Interviewer: The target is the phosphohistidine phosphatase SixA from Pseudomonadota: MKLYLVQHGKSLSKEIDPGCPLSPEGEEDVRQVSEFLRASGITVNSVLHSGKMRAHQTAEIFADALLISGEEDVIDGIKPNDSIQDFSIKVHQFKSDTMLVGHLPFMEKMVSYLITGNEDSAIVAYKQGSVVCLQQDKEEHWRIQWMLRPETVGANYI

The starting design is an 88-residue minibinder: MRPGVRLRVRPKPRRRRFKPQPYLVTVETPDGEIVQFVVGARPDGRLITYDSPDVEDPRAYLAAQGVTEAELDAAVRRAARAARRARR

Folding the sequences together gives this model.
Amino acid sequence: MKLYLVQHGKSLSKEIDPGCPLSPEGEEDVRQVSEFLRASGITVNSVLHSGKMRAHQTAEIFADALLISGEEDVIDGIKPNDSIQDFSIKVHQFKSDTMLVGHLPFMEKMVSYLITGNEDSAIVAYKQGSVVCLQQDKEEHWRIQWMLRPETVGANYI
Amino acid sequence: MRPGVRLRVRPKPRRRRFKPQPYLVTVETPDGEIVQFVVGARPDGRLITYDSPDVEDPRAYLAAQGVTEAELDAAVRRAARAARRARR
Repeated sequence: MKLYLVQHGKSLSKEIDPGCPLSPEGEEDVRQVSEFLRASGITVNSVLHSGKMRAHQTAEIFADALLISGEEDVIDGIKPNDSIQDFSIKVHQFKSDTMLVGHLPFMEKMVSYLITGNEDSAIVAYKQGSVVCLQQDKEEHWRIQWMLRPETVGANYI
Repeated sequence: MRPGVRLRVRPKPRRRRFKPQPYLVTVETPDGEIVQFVVGARPDGRLITYDSPDVEDPRAYLAAQGVTEAELDAAVRRAARAARRARR
């Protein structure tokens, strides 16, 4: 089973828009990453988000590109400072390939926790719009399969 | 809703890929406080309320102001109808 851990795309500040939606740059970043993943043959069975507008917008863009038959929906427990250990219980209940769209520091700490057992190990460098793909092996250990940042995809469109 | 509370709803531009039609909700209290957050109208008609820096739980905030879900729904529908008329 694969788990995709996403930080939402760049968003507008409250002073510009009270909903803090994706910025035009953030929307384009997420669109490019999602299309790259789709073109690579990646699909998911579920896309879940924190319920914040920027996370929902990011989740819809990925779901439009990658979701085959399941639902795009909200999930409790992935807000920026939610408990890593509490949410890890839900992670072990996922039955199929799942994408989670949320925030830092949560996403960074969840990767660190699943890989090393220590949420403070700081083993990946997220940028808004980044995706980390983790896979659990037969011995129930998690490994990083790949990480993709928006600027890596954007560098291919010169 | 509580006497003196004003509820205003207006549509926001919808992003090409974002299915819910967003609306900006503005709540003004009798003592002049202004709180804003976004509500998305899903294609099936149900509403999503989004947290904002002004209020972490907009549903709880609305309930505290005596704004019912029916009143919010009606305000969103009025805003949707007004937007359709302006385009014609």

How does it sit on the target?

Designer: All structures and binding effects here are a prediction model's presumably reasonable guesses, not measurements. In one binder loop, K12, R15 and K19 form salt bridges with target D17, E27 and D64, while F18 rests against target H56, Q57 and E60. Binder Y50, on a strand, lies against target M53 and H56. Binder D51 and D54 pair with target lysines, and P53 between them meets target K14 and C20. This design is the reference until a mutant improves on it.

Interviewer: Say whether P53N with D54N raises binding.

Designer: It doesn't; it lowers predicted binding. Binder N53 keeps target K14 but loses C20, N54 gives up the salt bridge to K14, and binder L24 leaves target P18. This mutant alone cannot separate the two replacements.

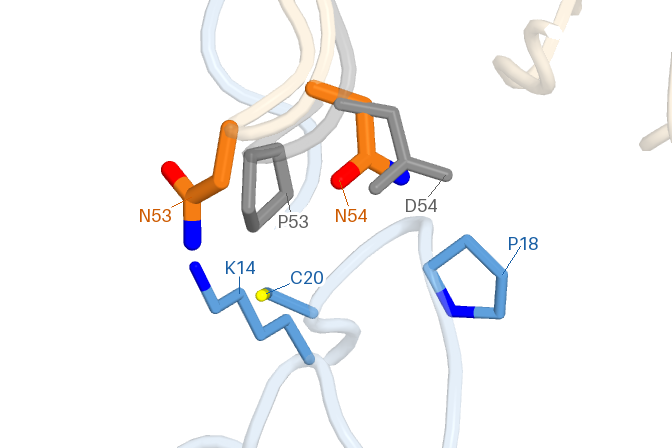
P53N and D54N near target K14, P18 and C20, with old side chains gray, new ones orange and target residues blue. In every panel, a dashed line is a polar contact in that particular model; the discussion ignores those that don't recur across predictions.

Interviewer: Does Y50F disrupt the binder's association with the target?

Designer: Yes, modelled association is disrupted. The ring still lies against target M53 and H56, but without the hydroxyl it cannot hydrogen-bond to H56, which probably explains the loss.

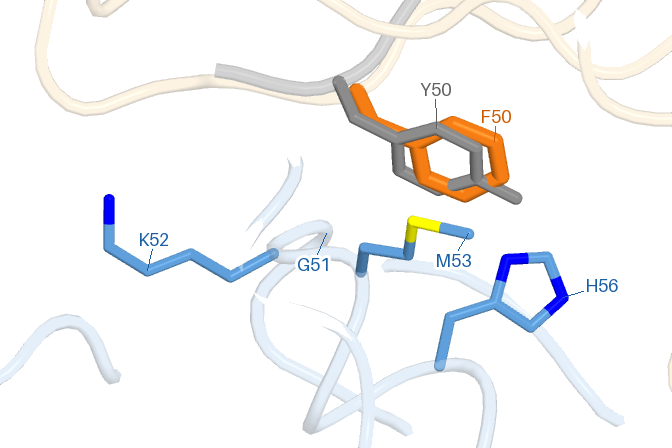
Y50F beside target G51, K52, M53 and H56.

Interviewer: What would you expect D54E to do to binding strength, if anything?

Designer: Probably nothing; the prediction is about level, so the reference stays. Glutamate keeps the charge but loses the salt bridge to target K14. That bridge seems dispensable, which points to P53N as the earlier problem.

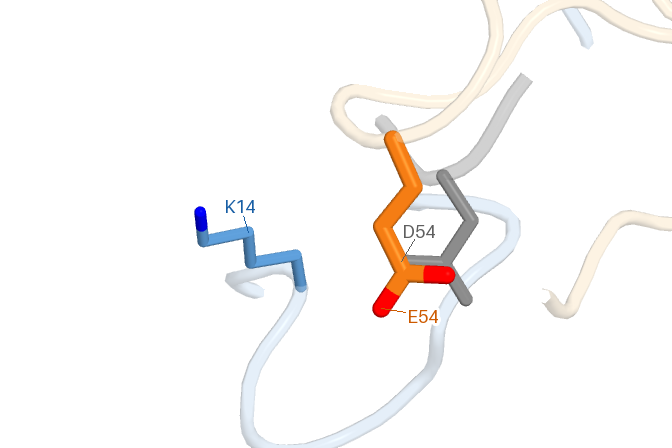
D54E beside target K14.

Interviewer: Say whether P20H with Y50L raises binding.

Designer: It doesn't; predicted binding falls sharply. Binder P20 only grazes target H56 and E60, while leucine at 50 lacks the ring and hydroxyl that engage H56. The mutant cannot be placed reliably, so its contacts offer no explanation.

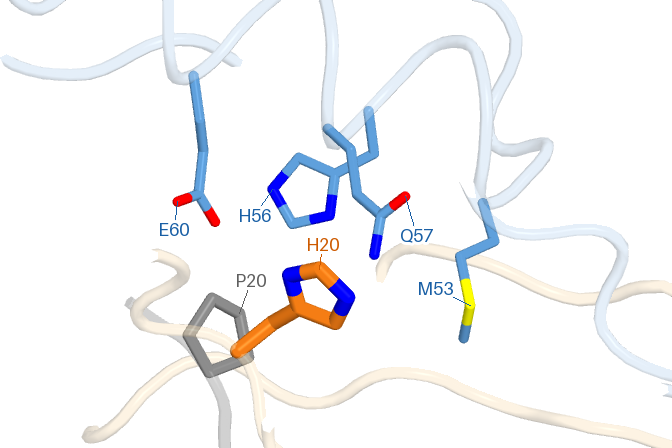
P20H near target M53, H56, Q57 and E60.

Interviewer: Does F18H disrupt association?

Designer: Yes, severely, in the prediction. Binder F18 lies along the target helix bearing H56, Q57 and E60, and with histidine no dependable pose emerges. A smaller, more polar ring presumably covers that surface poorly.

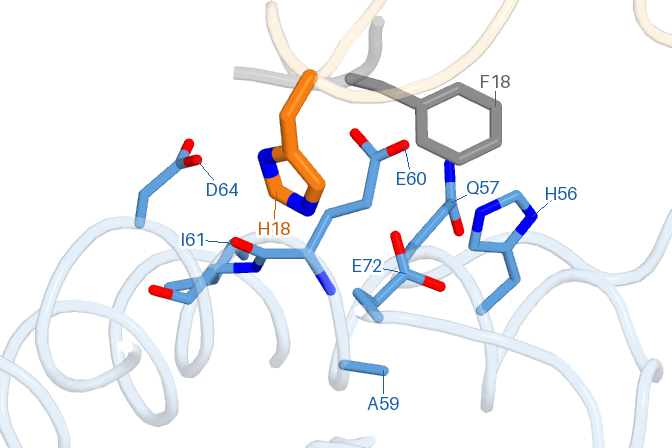
F18H laid onto the earlier design's pose, near target H56, Q57, E60 and I61.

Interviewer: What would you expect from Y50T?

Designer: Much weaker predicted binding, with no trustworthy placement. Threonine has a hydroxyl, but is probably too short to reproduce tyrosine's bond to target H56 or its packing against M53. Since phenylalanine costs less, the ring appears to matter too.

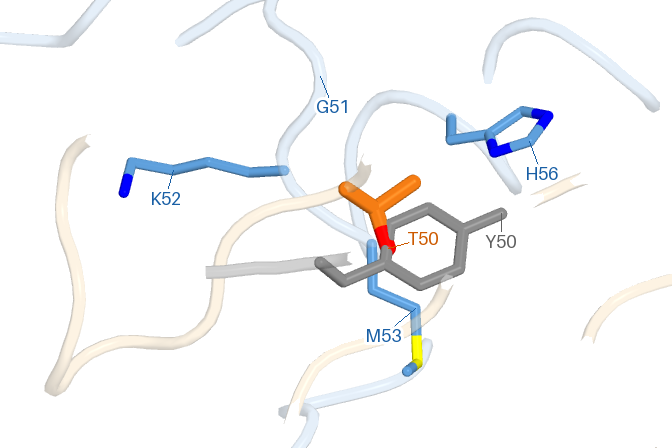
Y50T beside target G51, K52, M53 and H56.

Interviewer: Say whether R17G with Q65L raises binding.

Designer: It does in the prediction, and both replacements enter the reference. Binder loop position 17 only brushes target E60 and D64 before and after, and helix position 65 has no lasting target contact. Binder R15 gains packing against target P21. Glycine may let the loop settle differently, but neither replacement can be credited alone.

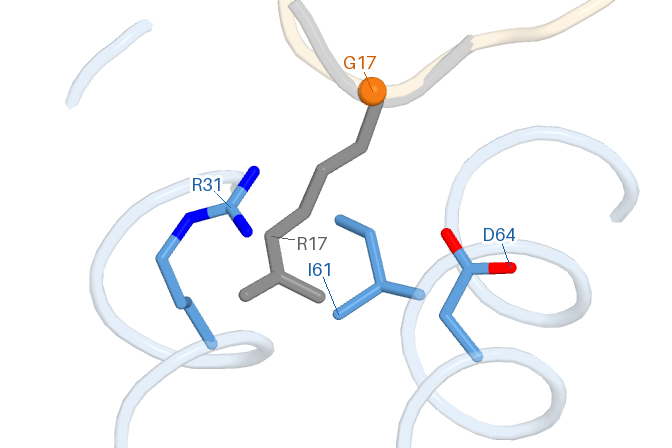
R17G near target R31, I61 and D64.

Interviewer: Does Q36L with D51E disrupt association?

Designer: Yes, computed association is badly disrupted. In the reference, these strand residues both reach the target: Q36 touches its P18, and D51 pairs with its K52. The mutant has no reliable pose, so either the lost amide or the longer acid could be responsible.

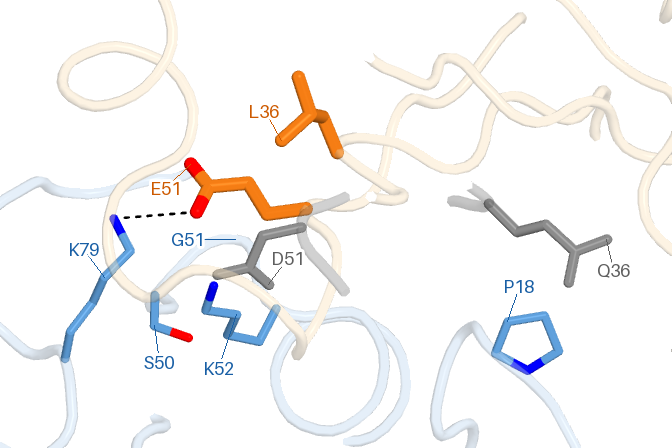
D51E and Q36L near target P18, K52 and K79.

Interviewer: What should P53W do to binding strength?

Designer: It is expected to weaken it greatly. Tryptophan keeps target K14 but loses C20, and binder R15 comes away from target P21. Proline's compact, rigid ring may shape this loop in a way that extra bulk cannot replace.

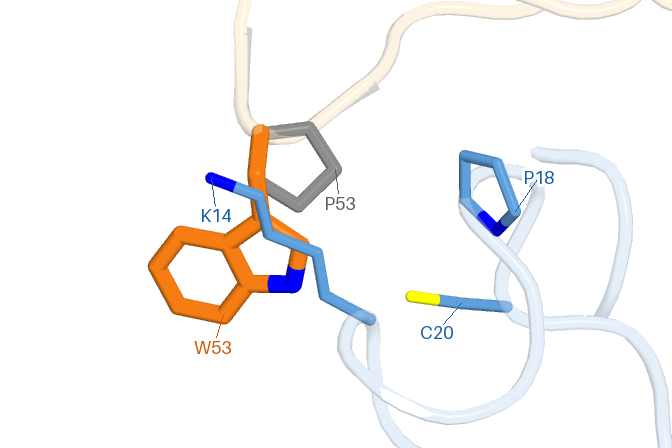
P53W beside target K14, P18 and C20.

Interviewer: Say whether P22K with E56V raises binding.

Designer: It doesn't; modelled binding drops steeply. Binder P22, on a strand, skims target M53, and loop residue E56 forms a salt bridge with target K79. Valine cannot make that bridge, and losing proline may loosen the backbone, but without a credible pose the cause stays open.

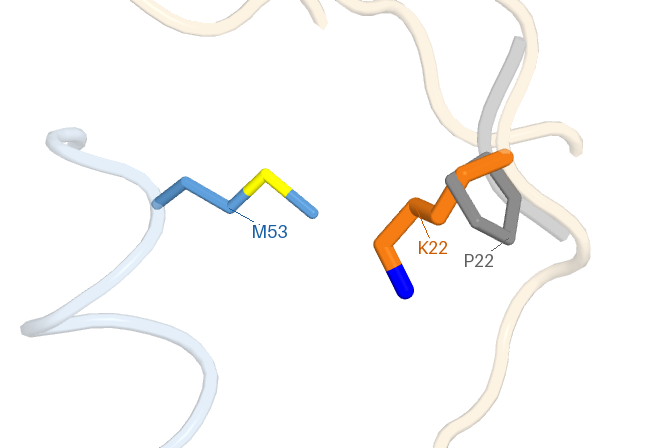
P22K beside target M53.

Interviewer: Does P20I disrupt association?

Designer: No, predicted association is strongly promoted, and this mutant becomes the reference. Where proline lies against target H56, isoleucine reaches both H56 and M53, a natural partner for a branched hydrocarbon. The pose shifts: binder F18 trades target H56 for E27 and I61, and binder R15 gains a hydrogen bond to the backbone of target S23. The improved fit apparently outweighs binder R15 leaving target P21 and binder L24 leaving target P18.

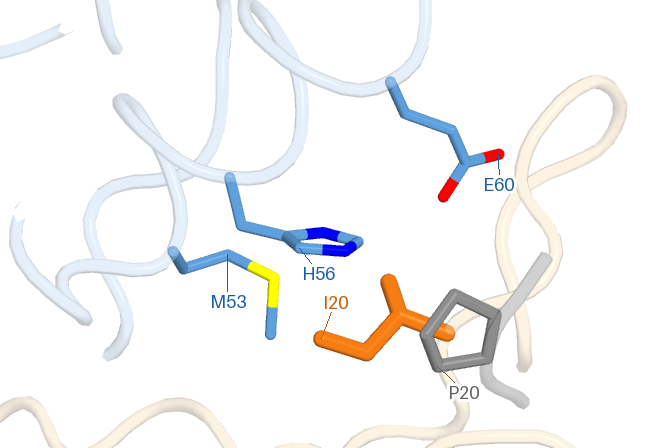
P20I beside target M53, H56 and E60.

Interviewer: What would you expect R46K with I48V to do?

Designer: Probably nothing; computed binding is about the same, and neither is kept. Lysine preserves the loop's salt bridge to target D73. On the strand, isoleucine's packing against target H56 becomes a glancing touch with the shorter valine, apparently at little cost.

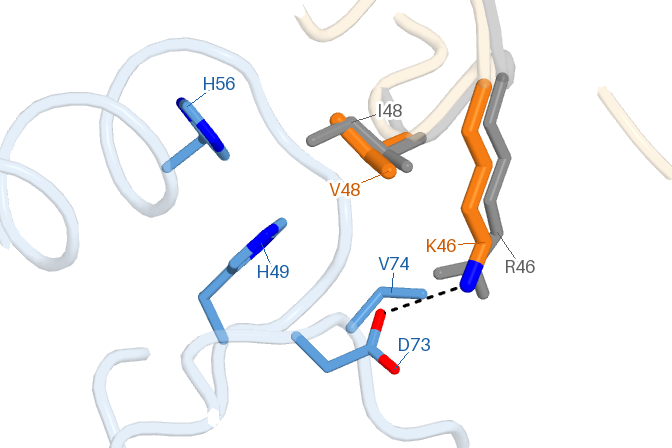
I48V and R46K near target H49, H56, D73 and V74.

Interviewer: Say whether F18R raises binding.

Designer: It doesn't; it greatly lowers predicted binding. Arginine finds a salt bridge with target D64 but abandons the packing against E27, Q57, E60 and I61. The pose shifts, and binder R15 and K19 lose hydrogen bonds to target S23 and E60, though the binder's strands gain some packing. As with histidine, a polar side chain seems a poor substitute for the phenyl ring.

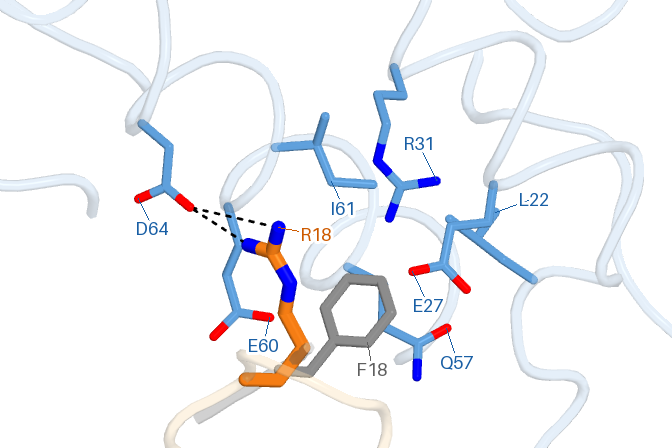
F18R near target E27, Q57, E60, I61 and D64.

Interviewer: Does R15Q with D57W disrupt association?

Designer: Yes, modelled association suffers heavily. Binder R15 bonds to the backbone of target L22 and S23 and pairs with E27, whereas glutamine only bonds to target Q57. Other contacts rearrange, with binder I20 losing target M53 and binder R46 losing target D73. Binder position 57 hardly meets target K79 either way, so R15Q is the likelier cause, though it is not isolated.

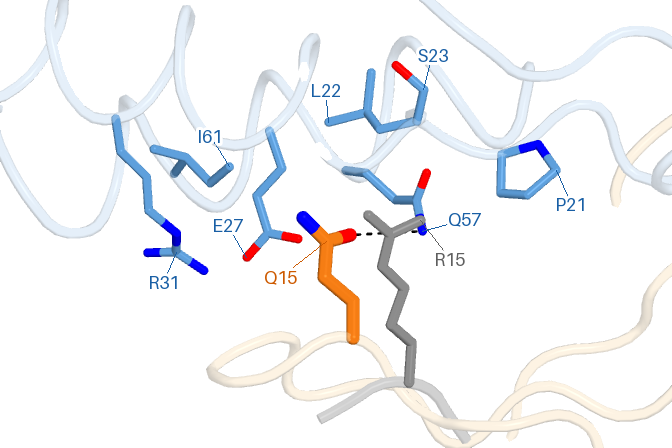
R15Q near target L22, S23, E27 and Q57.

Interviewer: What would you expect from R46K with P53S?

Designer: Much weaker binding is predicted. Serine keeps target K14 but loses P18, and this time lysine scarcely reaches target D73. New polar contacts elsewhere do not compensate. Since R46K is tolerated alongside I48V, suspicion falls on losing the proline.

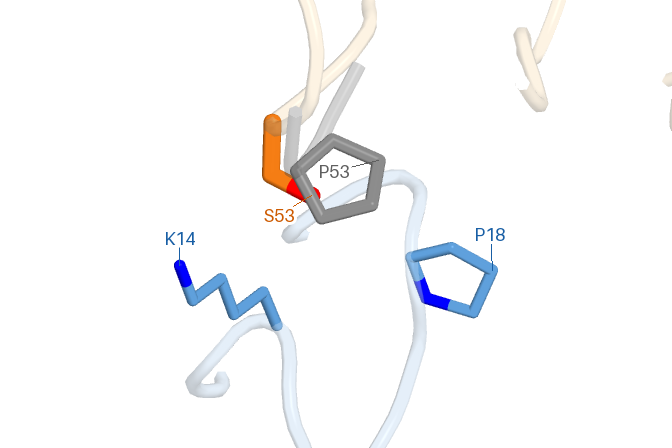
P53S beside target K14 and P18.

Interviewer: Which design comes out best overall?

Designer: The one carrying R17G, P20I and Q65L, with a confidently modelled interface and far better predicted binding than the start: MRPGVRLRVRPKPRRRGFKIQPYLVTVETPDGEIVQFVVGARPDGRLITYDSPDVEDPRAYLAALGVTEAELDAAVRRAARAARRARR

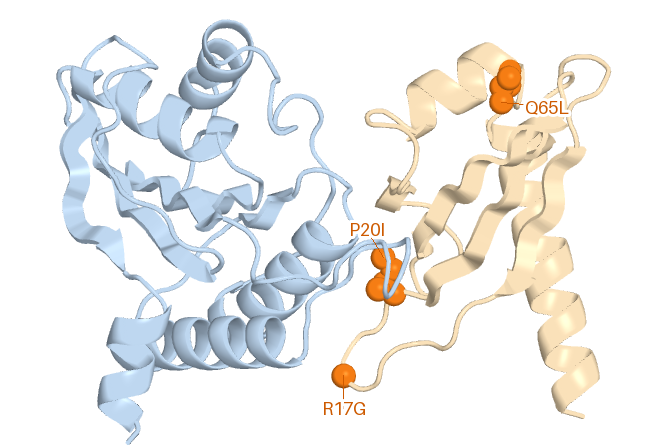
The whole final complex, with the target pale blue, the binder pale orange and side chains that differ from the start as orange spheres.

Interviewer: What does this target want from a binder?

Designer: The predictions favor nonpolar packing along the target helix that carries M53, H56 and I61, supplied by phenylalanine at binder position 18 and isoleucine at 20. They appear to favor arginine at 15, reaching target E27 and the nearby backbone, and proline at 53, against the target's K14 loop. Tyrosine is preferred at binder position 50, although that evidence predates the pose shift, after which its backbone bonds to target G51.

Complementary charges surround these contacts: binder K12 meets target D17, binder R42 and R46 meet target D73, and binder D51 meets target R54, though their separate contributions are unknown. The predictions tolerate glutamate at binder position 54, and lysine at 46 together with valine at 48. They argue against polar replacements at 18, removing the ring or hydroxyl at 50, and giving up the proline at 53.